# A minibinder against a PadR-family helical face

A lone tryptophan, the only one in the sequence, sits among aliphatic and charged side chains on a helical face of the target, a PadR N-terminal domain-containing transcription regulator from Erysipelotrichaceae. A 77-residue helical minibinder was modelled against this face. All structures and binding effects came from computation, and none was measured.

Target sequence: MAFQISGPMLEMCILAALDQEDSYGYKLTQSTAIPLGLSESTLYPVLRRLKKQGFLDVYDLNHDGRNRRYYAITPEGKRYYIELLAEWADLVKKISAVIQSDKDSCHVADGSA

Starting binder: SSEREEALAELLLQLFEERFARIMARAIKKALKDYKSPEEKLEFLKSLLKKAEKAGFEIMVRAIKEMIREVEEEMNQ

Here is the predicted structure of the unmutated complex.
Amino acid sequence: MAFQISGPMLEMCILAALDQEDSYGYKLTQSTAIPLGLSESTLYPVLRRLKKQGFLDVYDLNHDGRNRRYYAITPEGKRYYIELLAEWADLVKKISAVIQSDKDSCHVADGSA
Amino acid sequence: SSEREEALAELLLQLFEERFARIMARAIKKALKDYKSPEEKLEFLKSLLKKAEKAGFEIMVRAIKEMIREVEEEMNQ
Repeated sequence: MAFQISGPMLEMCILAALDQEDSYGYKLTQSTAIPLGLSESTLYPVLRRLKKQGFLDVYDLNHDGRNRRYYAITPEGKRYYIELLAEWADLVKKISAVIQSDKDSCHVADGSA
Repeated sequence: SSEREEALAELLLQLFEERFARIMARAIKKALKDYKSPEEKLEFLKSLLKKAEKAGFEIMVRAIKEMIREVEEEMNQ
């Protein structure tokens, strides 16, 4: 595959999911990493980094003797998410414009071939 | 022709920008709930407005200006 999902792209997807609701590692893996062709082993280092940077909090819930670690987006995380969305939109706009622009002007031959 | 291709490219960019503006507006509105004072909300929105203007993201500029207007109206109640 020519394109790889970058760290910021996965961060944006994780934060998008957490902006909707708190979630836990397995569920985040299924809703973010797997659709992007990534593994659970790729997800957890990114979660750890986002927590260290203050963009998400963790808490544990015990349901039926099962302890699950939940992640929640922080106010700083929401601002970072908005920044990532803006950067992604700008990147798509720039790349699309280059791809869809006319050929360079030295190719007058567009109509002559 | 290249005129038709340019027109299509502009349309596709506009549709993309419209969809992303809705996504960003939703995220911004959720972030605004974290602020207690209207002054803090305005500071946040004005910083986002500067970034959107610099990027030429006109649909988002209009959306942010409307949010600013809404916060200012609430302050004048």

At the outset, the binder's first helix ran along the target from Pro75 and Lys78, past Ile82, Leu85 and Trp88, to Gln100. Each round was compared with the reference, meaning the best design up to that point.

## The first helix and its approach to Leu85

Under p.Ser2Phe, p.Glu17Ile and p.Ile23Thr, the predicted affinity moved downward in round 1. Binder Glu17 had formed a salt bridge with target Lys93, which isoleucine could not keep. Thr23 still lay against target Leu85, though with a smaller, more polar side chain, and position 2 only grazed target Asp102 either way. The lost charge pair and the thinner hydrophobic cover were both plausible causes. The starting design remained the reference.

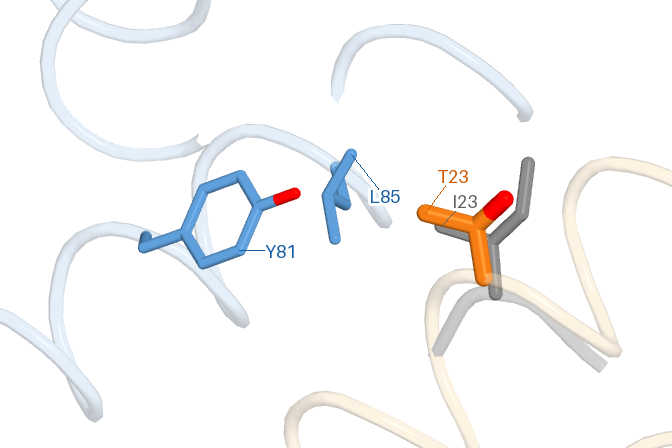
Replacement p.Ile23Thr beside target Tyr81 and Leu85, with the old side chain gray, the new one orange and target residues blue. Only one of the repeated predictions is pictured each time, with dashes for its possible hydrogen bonds; the discussion ignores those that don't recur across predictions.

In round 2, p.Leu8Pro seemed to enhance the modelled affinity. Neither leucine nor proline held a steady contact with the target, so the contacts did not explain the gain. Proline restricts the backbone and may have altered how the first helix began. This design became the reference.

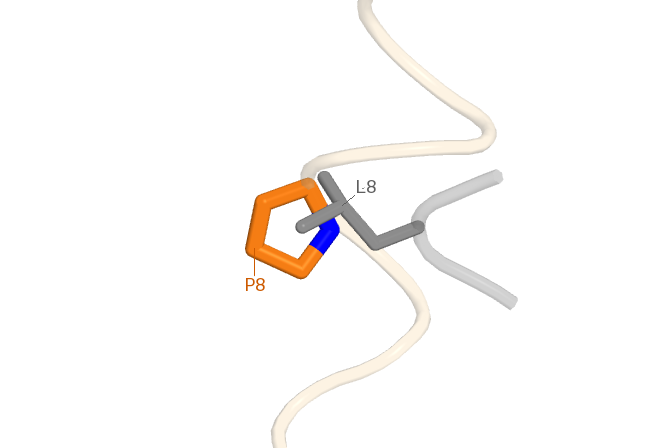
Replacement p.Leu8Pro, with no target residue near enough to draw.

Introducing p.Phe20Glu, p.Arg26Lys and p.Ile28Leu in round 3 gave a steep decline in predicted binding. Binder Phe20 had covered target Leu85, Trp88 and Ala89, whereas glutamate reached only Ala89, and binder Phe16 lost its own contact with that alanine. Position 26 gave up a faint touch on target Gln20, while Leu28 still met target Ile82. A charge on this nonpolar patch was a likely cost, though it was not tested alone. All three were discarded.

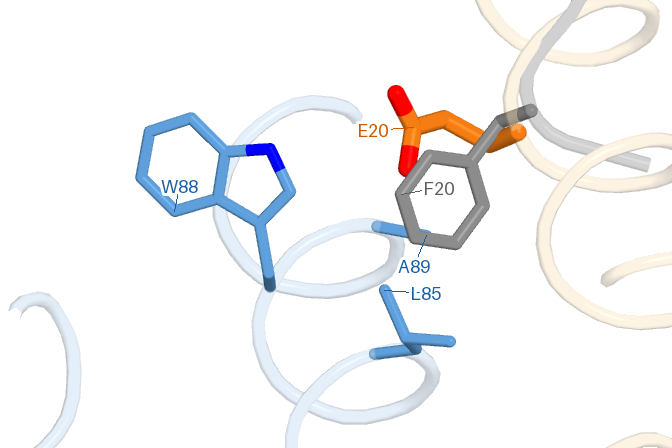
Replacement p.Phe20Glu with target Leu85, Trp88 and Ala89.

## Around Ala89 and Tyr81

When p.Phe16Leu was applied in round 4, computed binding stayed about flat. The binder's ring had rested on target Ala89 and Val92, and leucine made no steady contact, while binder Phe57 picked up target Asp90. The ring's packing appeared dispensable, but the reference was unchanged.

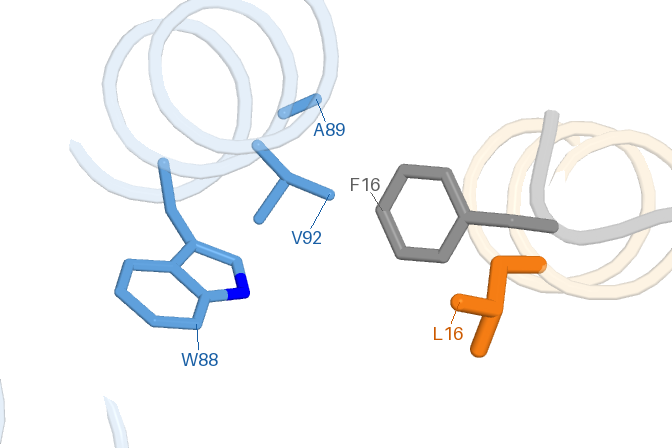
Replacement p.Phe16Leu with target Trp88, Ala89 and Val92.

In round 5, p.Phe57Leu did not appreciably alter predicted binding. Leucine lay on target Ala89 as phenylalanine had, suggesting that an aliphatic side chain could serve in this binder loop. Binder Lys30 gained a salt bridge with target Asp19, and binder Ala55 settled against target Asp90, without net benefit. Phe57 was kept.

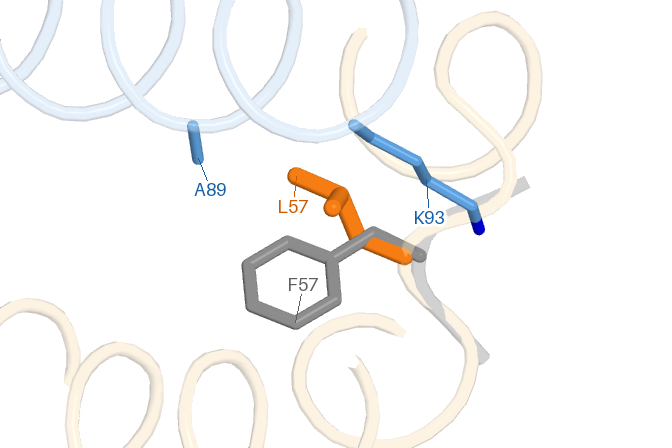
Replacement p.Phe57Leu near target Ala89 and Lys93.

Under p.Ala27Arg, the predicted affinity fell sharply in round 6. The binder's alanine had fitted against target Tyr81 and Ile82. Arginine kept Tyr81 and formed a salt bridge with target Asp19, but lost Ile82, and binder Ile23 came away from target Leu85. New contacts from binder Ala9 to target Gln100 and binder Phe57 to target Asp90 did not compensate. The long side chain probably disrupted a close fit between the helices, and it was dropped.

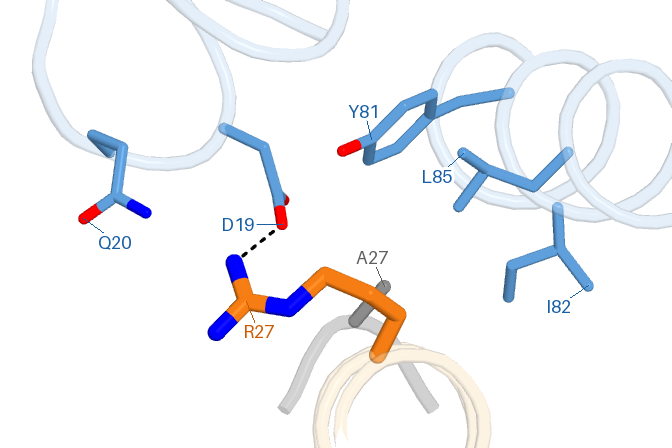
Replacement p.Ala27Arg among target Asp19, Gln20, Tyr81, Ile82 and Leu85.

In round 7, p.Phe16Tyr seemed to leave the modelled affinity intact. Tyrosine retained target Val92 but not Ala89. Together with the leucine result, this suggested a tolerant binder position. The reference kept Phe16.

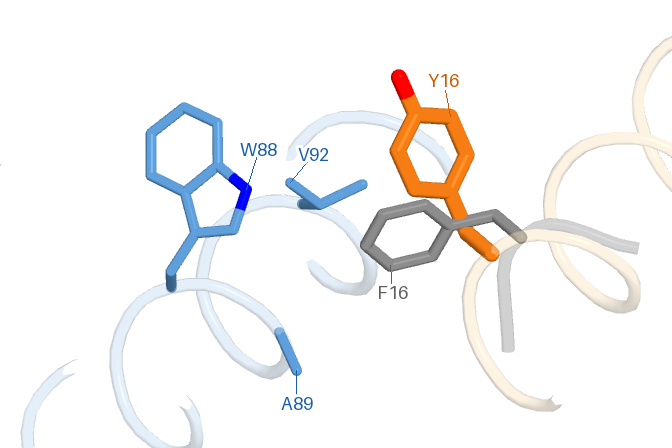
Replacement p.Phe16Tyr with target Trp88, Ala89 and Val92.

## Asp90, Ala86 and Asp19

Introducing p.Leu13Gln, p.Phe20Asn and p.Ala55Lys in round 8 brought an improvement in predicted binding. Ala55, on the binder's second helix, had only brushed target Asp90 and Lys93. Lysine packed against Asp90 and formed a salt bridge with it, while its backbone hydrogen-bonded to Lys93. Binder Phe57 also met Asp90. Meanwhile Gln13 loosened the contact with target Ser96, and Asn20 only skimmed target Leu85 and Ala89.

The new charge pair was an attractive explanation, but no replacement was isolated. The result did show that binder position 20 could do without an aromatic ring in this setting. All three entered the reference.

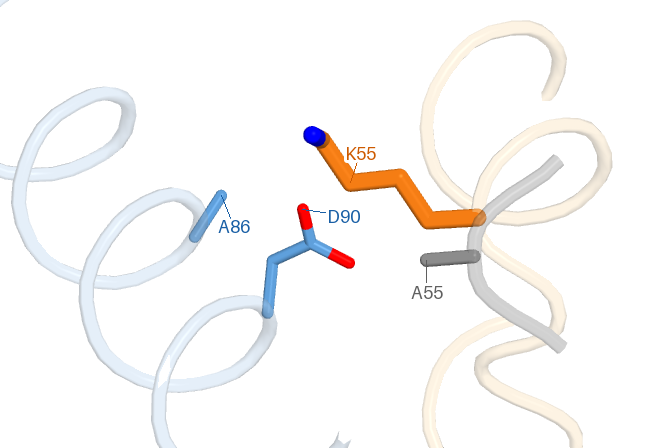
Replacement p.Ala55Lys with target Ala86 and Asp90.

When p.Arg4Ser, p.Met24Ile and p.Lys30Arg were applied in round 9, computed binding went far down. Binder position 4 had no steady contact in either form, and Ile24 lay on target Leu85 and Ala86 as methionine had. Arg30 exchanged a hydrogen bond to the backbone of target Asp19 for a salt bridge with that residue. Binder Asn20 gained target Ala89, but binder Lys55 lost its backbone bond to target Lys93. These modest shifts did not identify the cause, and the set was rejected.

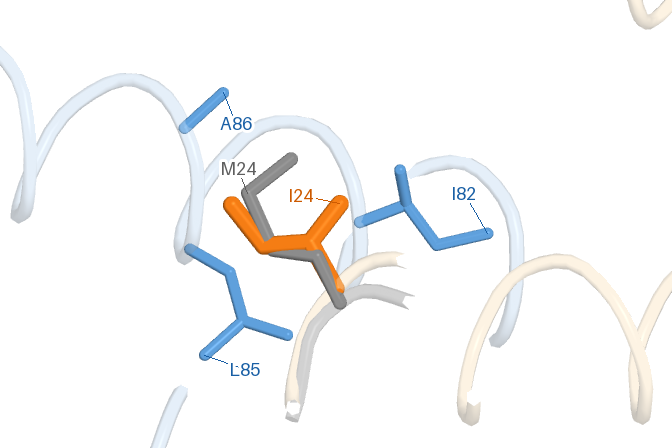
Replacement p.Met24Ile with target Ile82, Leu85 and Ala86.

In round 10, p.Ala9Gly, p.Lys30Arg and p.Glu73Ala made little difference to predicted binding. Gly9 retained only a trace of alanine's contact with target Gln100, and binder position 73 had no steady partner. Arg30 again paired with target Asp19, and binder Asn20 again met target Ala89. Arginine thus looked an unlikely sole cause of the previous drop. The reference stood.

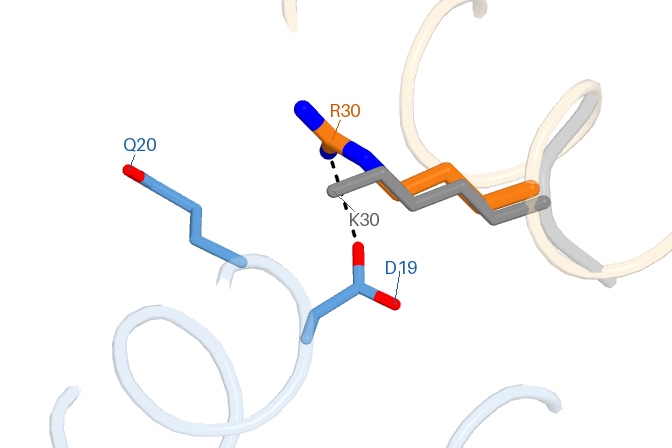
Replacement p.Lys30Arg beside target Asp19 and Gln20.

Under p.Met24Ile alone, in round 11, the predicted affinity moved steeply downward. Isoleucine still touched target Leu85 and Ala86, but binder Lys55 lost both Asp90 and Lys93 on the target and paired with target Glu87 instead. Binder Asn20 and Met60 gained target Ala89 and Ala86, respectively. Methionine is flexible and unbranched, whereas isoleucine branches next to the backbone, so the change in shape may have disturbed how the helices seated. This replacement was enough to account for round 9, and Met24 stayed.

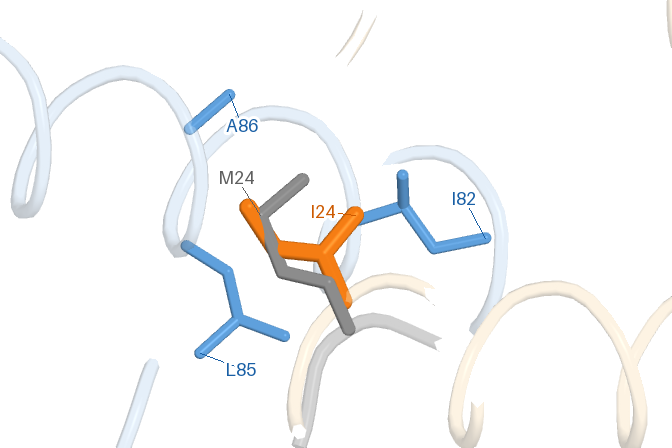
Replacement p.Met24Ile, made alone, with target Ile82, Leu85 and Ala86.

In round 12, p.Arg4Ser, p.Phe16Met and p.Lys30Arg seemed to leave the modelled affinity much as it was. Binder Phe16 had lain on target Trp88, Ala89 and Val92, while methionine just reached Val92. Arg30 packed and paired with target Asp19, Ser4 had no steady partner, and binder Asn20 gained target Ala89. Position 16 again appeared forgiving. None of the three was carried forward.

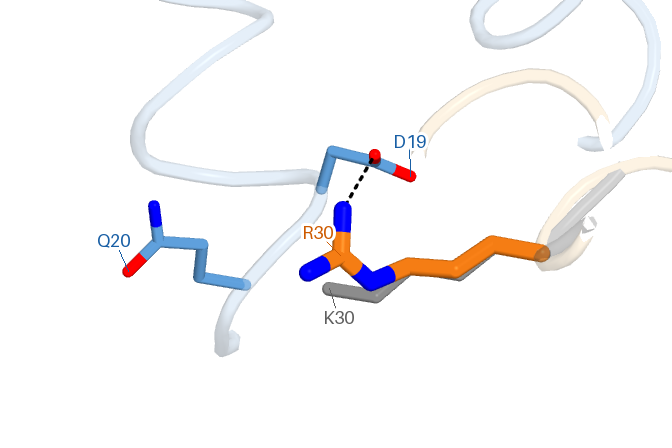
Replacement p.Lys30Arg with target Asp19 and Gln20.

Introducing p.Lys30Arg by itself in round 13 produced no real shift in predicted binding. The binder's arginine kept the hydrogen bond to the backbone of target Asp19 and added packing and a salt bridge. Charge pairs near solvent often gain little over the hydration they displace, which may have applied here. Lys30 was retained.

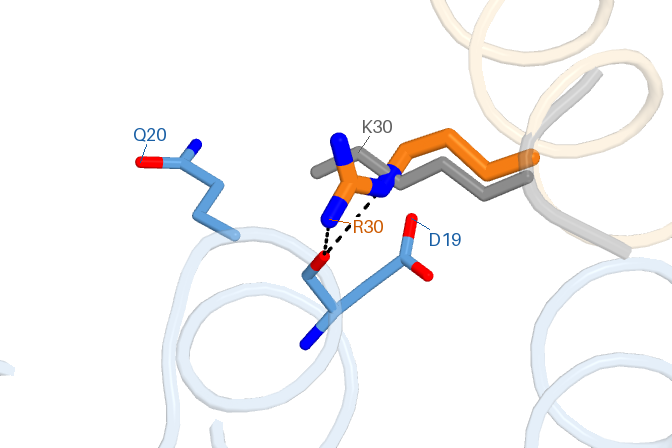
Replacement p.Lys30Arg, made alone, beside target Asp19 and Gln20.

## The Leu85 patch and the periphery

When p.Glu17Asp, p.Ile23Glu and p.Met24Val were applied in round 14, computed binding dropped heavily. Glu23 scarcely reached target Leu85, which isoleucine had covered, and Val24 kept Leu85 but lost target Ala86. Binder position 17 stayed marginal to target Lys93. The pose shifted, and binder Lys55 lost target Asp90 and Lys93, while binder Asn20 and Lys51 gained target Ala89 and Glu83, respectively. A charge beside leucine and another β-branched residue at 24 could both have contributed. The set was discarded.

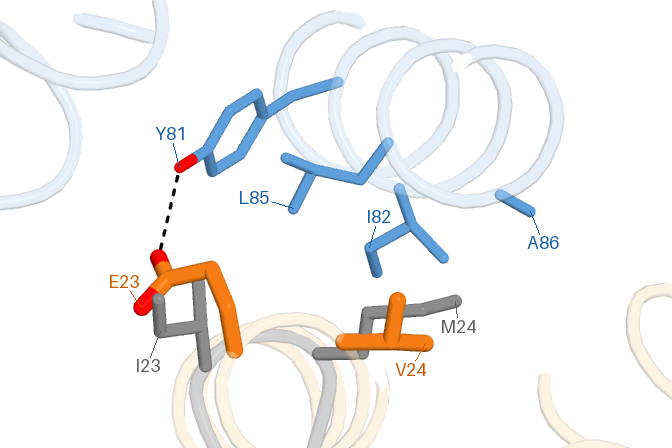
Replacements p.Met24Val and p.Ile23Glu with target Tyr81, Ile82, Leu85 and Ala86.

In round 15, p.Ser2Asn did not noticeably change predicted binding. Neither small polar residue, on the binder's N-terminal loop, engaged the target steadily. The reference kept serine.

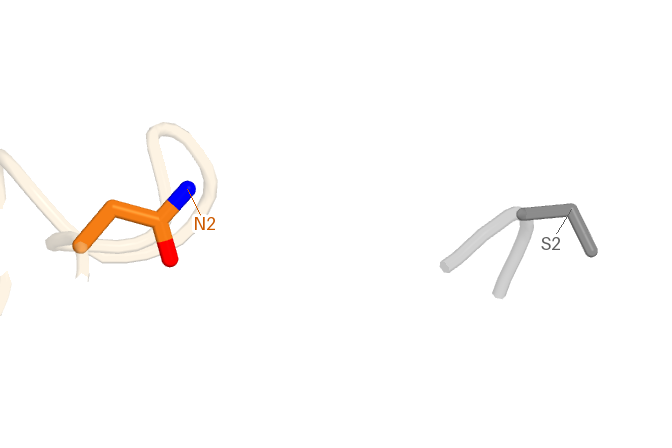
Replacement p.Ser2Asn, with the old binder laid onto the new pose and no target residue near enough to draw.

Under p.Gln14Val, p.Glu17Val and p.Lys55Glu, the predicted affinity moved downward in round 16. Binder position 14 had no steady contact, and Val17 lost a faint one with target Lys93. Glu55 preserved the packing on target Asp90 and the backbone bond to Lys93, but put a negative charge where lysine had formed a salt bridge. Repulsion was the likeliest reading, although the valines could have contributed. None was adopted.

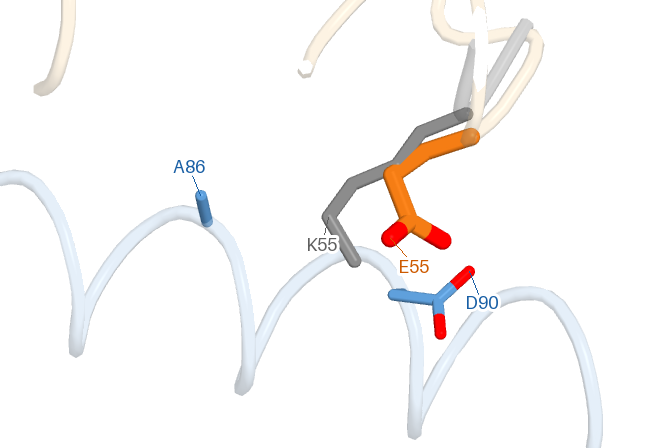
Replacement p.Lys55Glu with target Ala86 and Asp90.

In round 17, p.Met75Glu seemed to leave the modelled affinity intact. This position on the binder's third helix made no steady target contact with either side chain, consistent with the lack of effect. Methionine stayed.

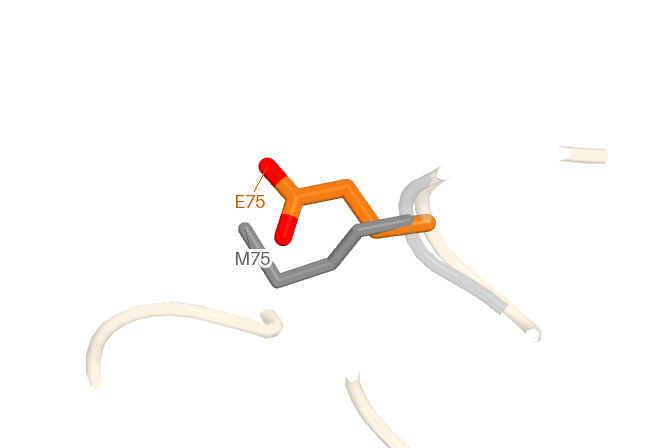
Replacement p.Met75Glu, with no target residue near enough to draw.

## What the target wanted

The best design was the reference from round 8, carrying p.Leu8Pro, p.Leu13Gln, p.Phe20Asn and p.Ala55Lys. It was predicted to bind better than the start, with a confidently modelled interface.

Final binder: SSEREEAPAELLQQLFEERNARIMARAIKKALKDYKSPEEKLEFLKSLLKKAEKKGFEIMVRAIKEMIREVEEEMNQ

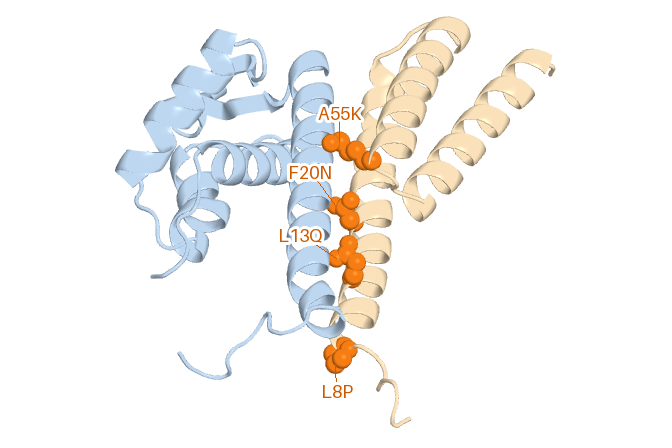
The whole final complex, with the target pale blue, the binder pale orange and side chains differing from the start as orange spheres.

The predictions favored a close, nonpolar fit over target Tyr81, Ile82, Leu85 and Ala86. The clearest evidence was for unbranched methionine at binder position 24 and small alanine at 27. Hydrophobic Ile23 also appeared useful, though it was only changed in combination. Binder Ile28, Ala31, Asp34 and Phe44 extended the interface over target Ile82, Lys78, Pro75 and Arg79, but their individual value was untested.

Farther along, the predictions favored a positive side chain at binder position 55 facing target Asp90, with the backbone of 55 and 56 bonding to target Lys93. Either phenylalanine or leucine served at binder position 57, and either lysine or arginine at 30. Position 16 accepted several replacements despite lying beside the target's conspicuous Trp88.

The choices to avoid were β-branching at binder position 24 and a long, charged residue at 27, even one that gained a salt bridge. On the weaker evidence of combined replacements, the predictions also disfavored glutamate at 20, 23 or 55.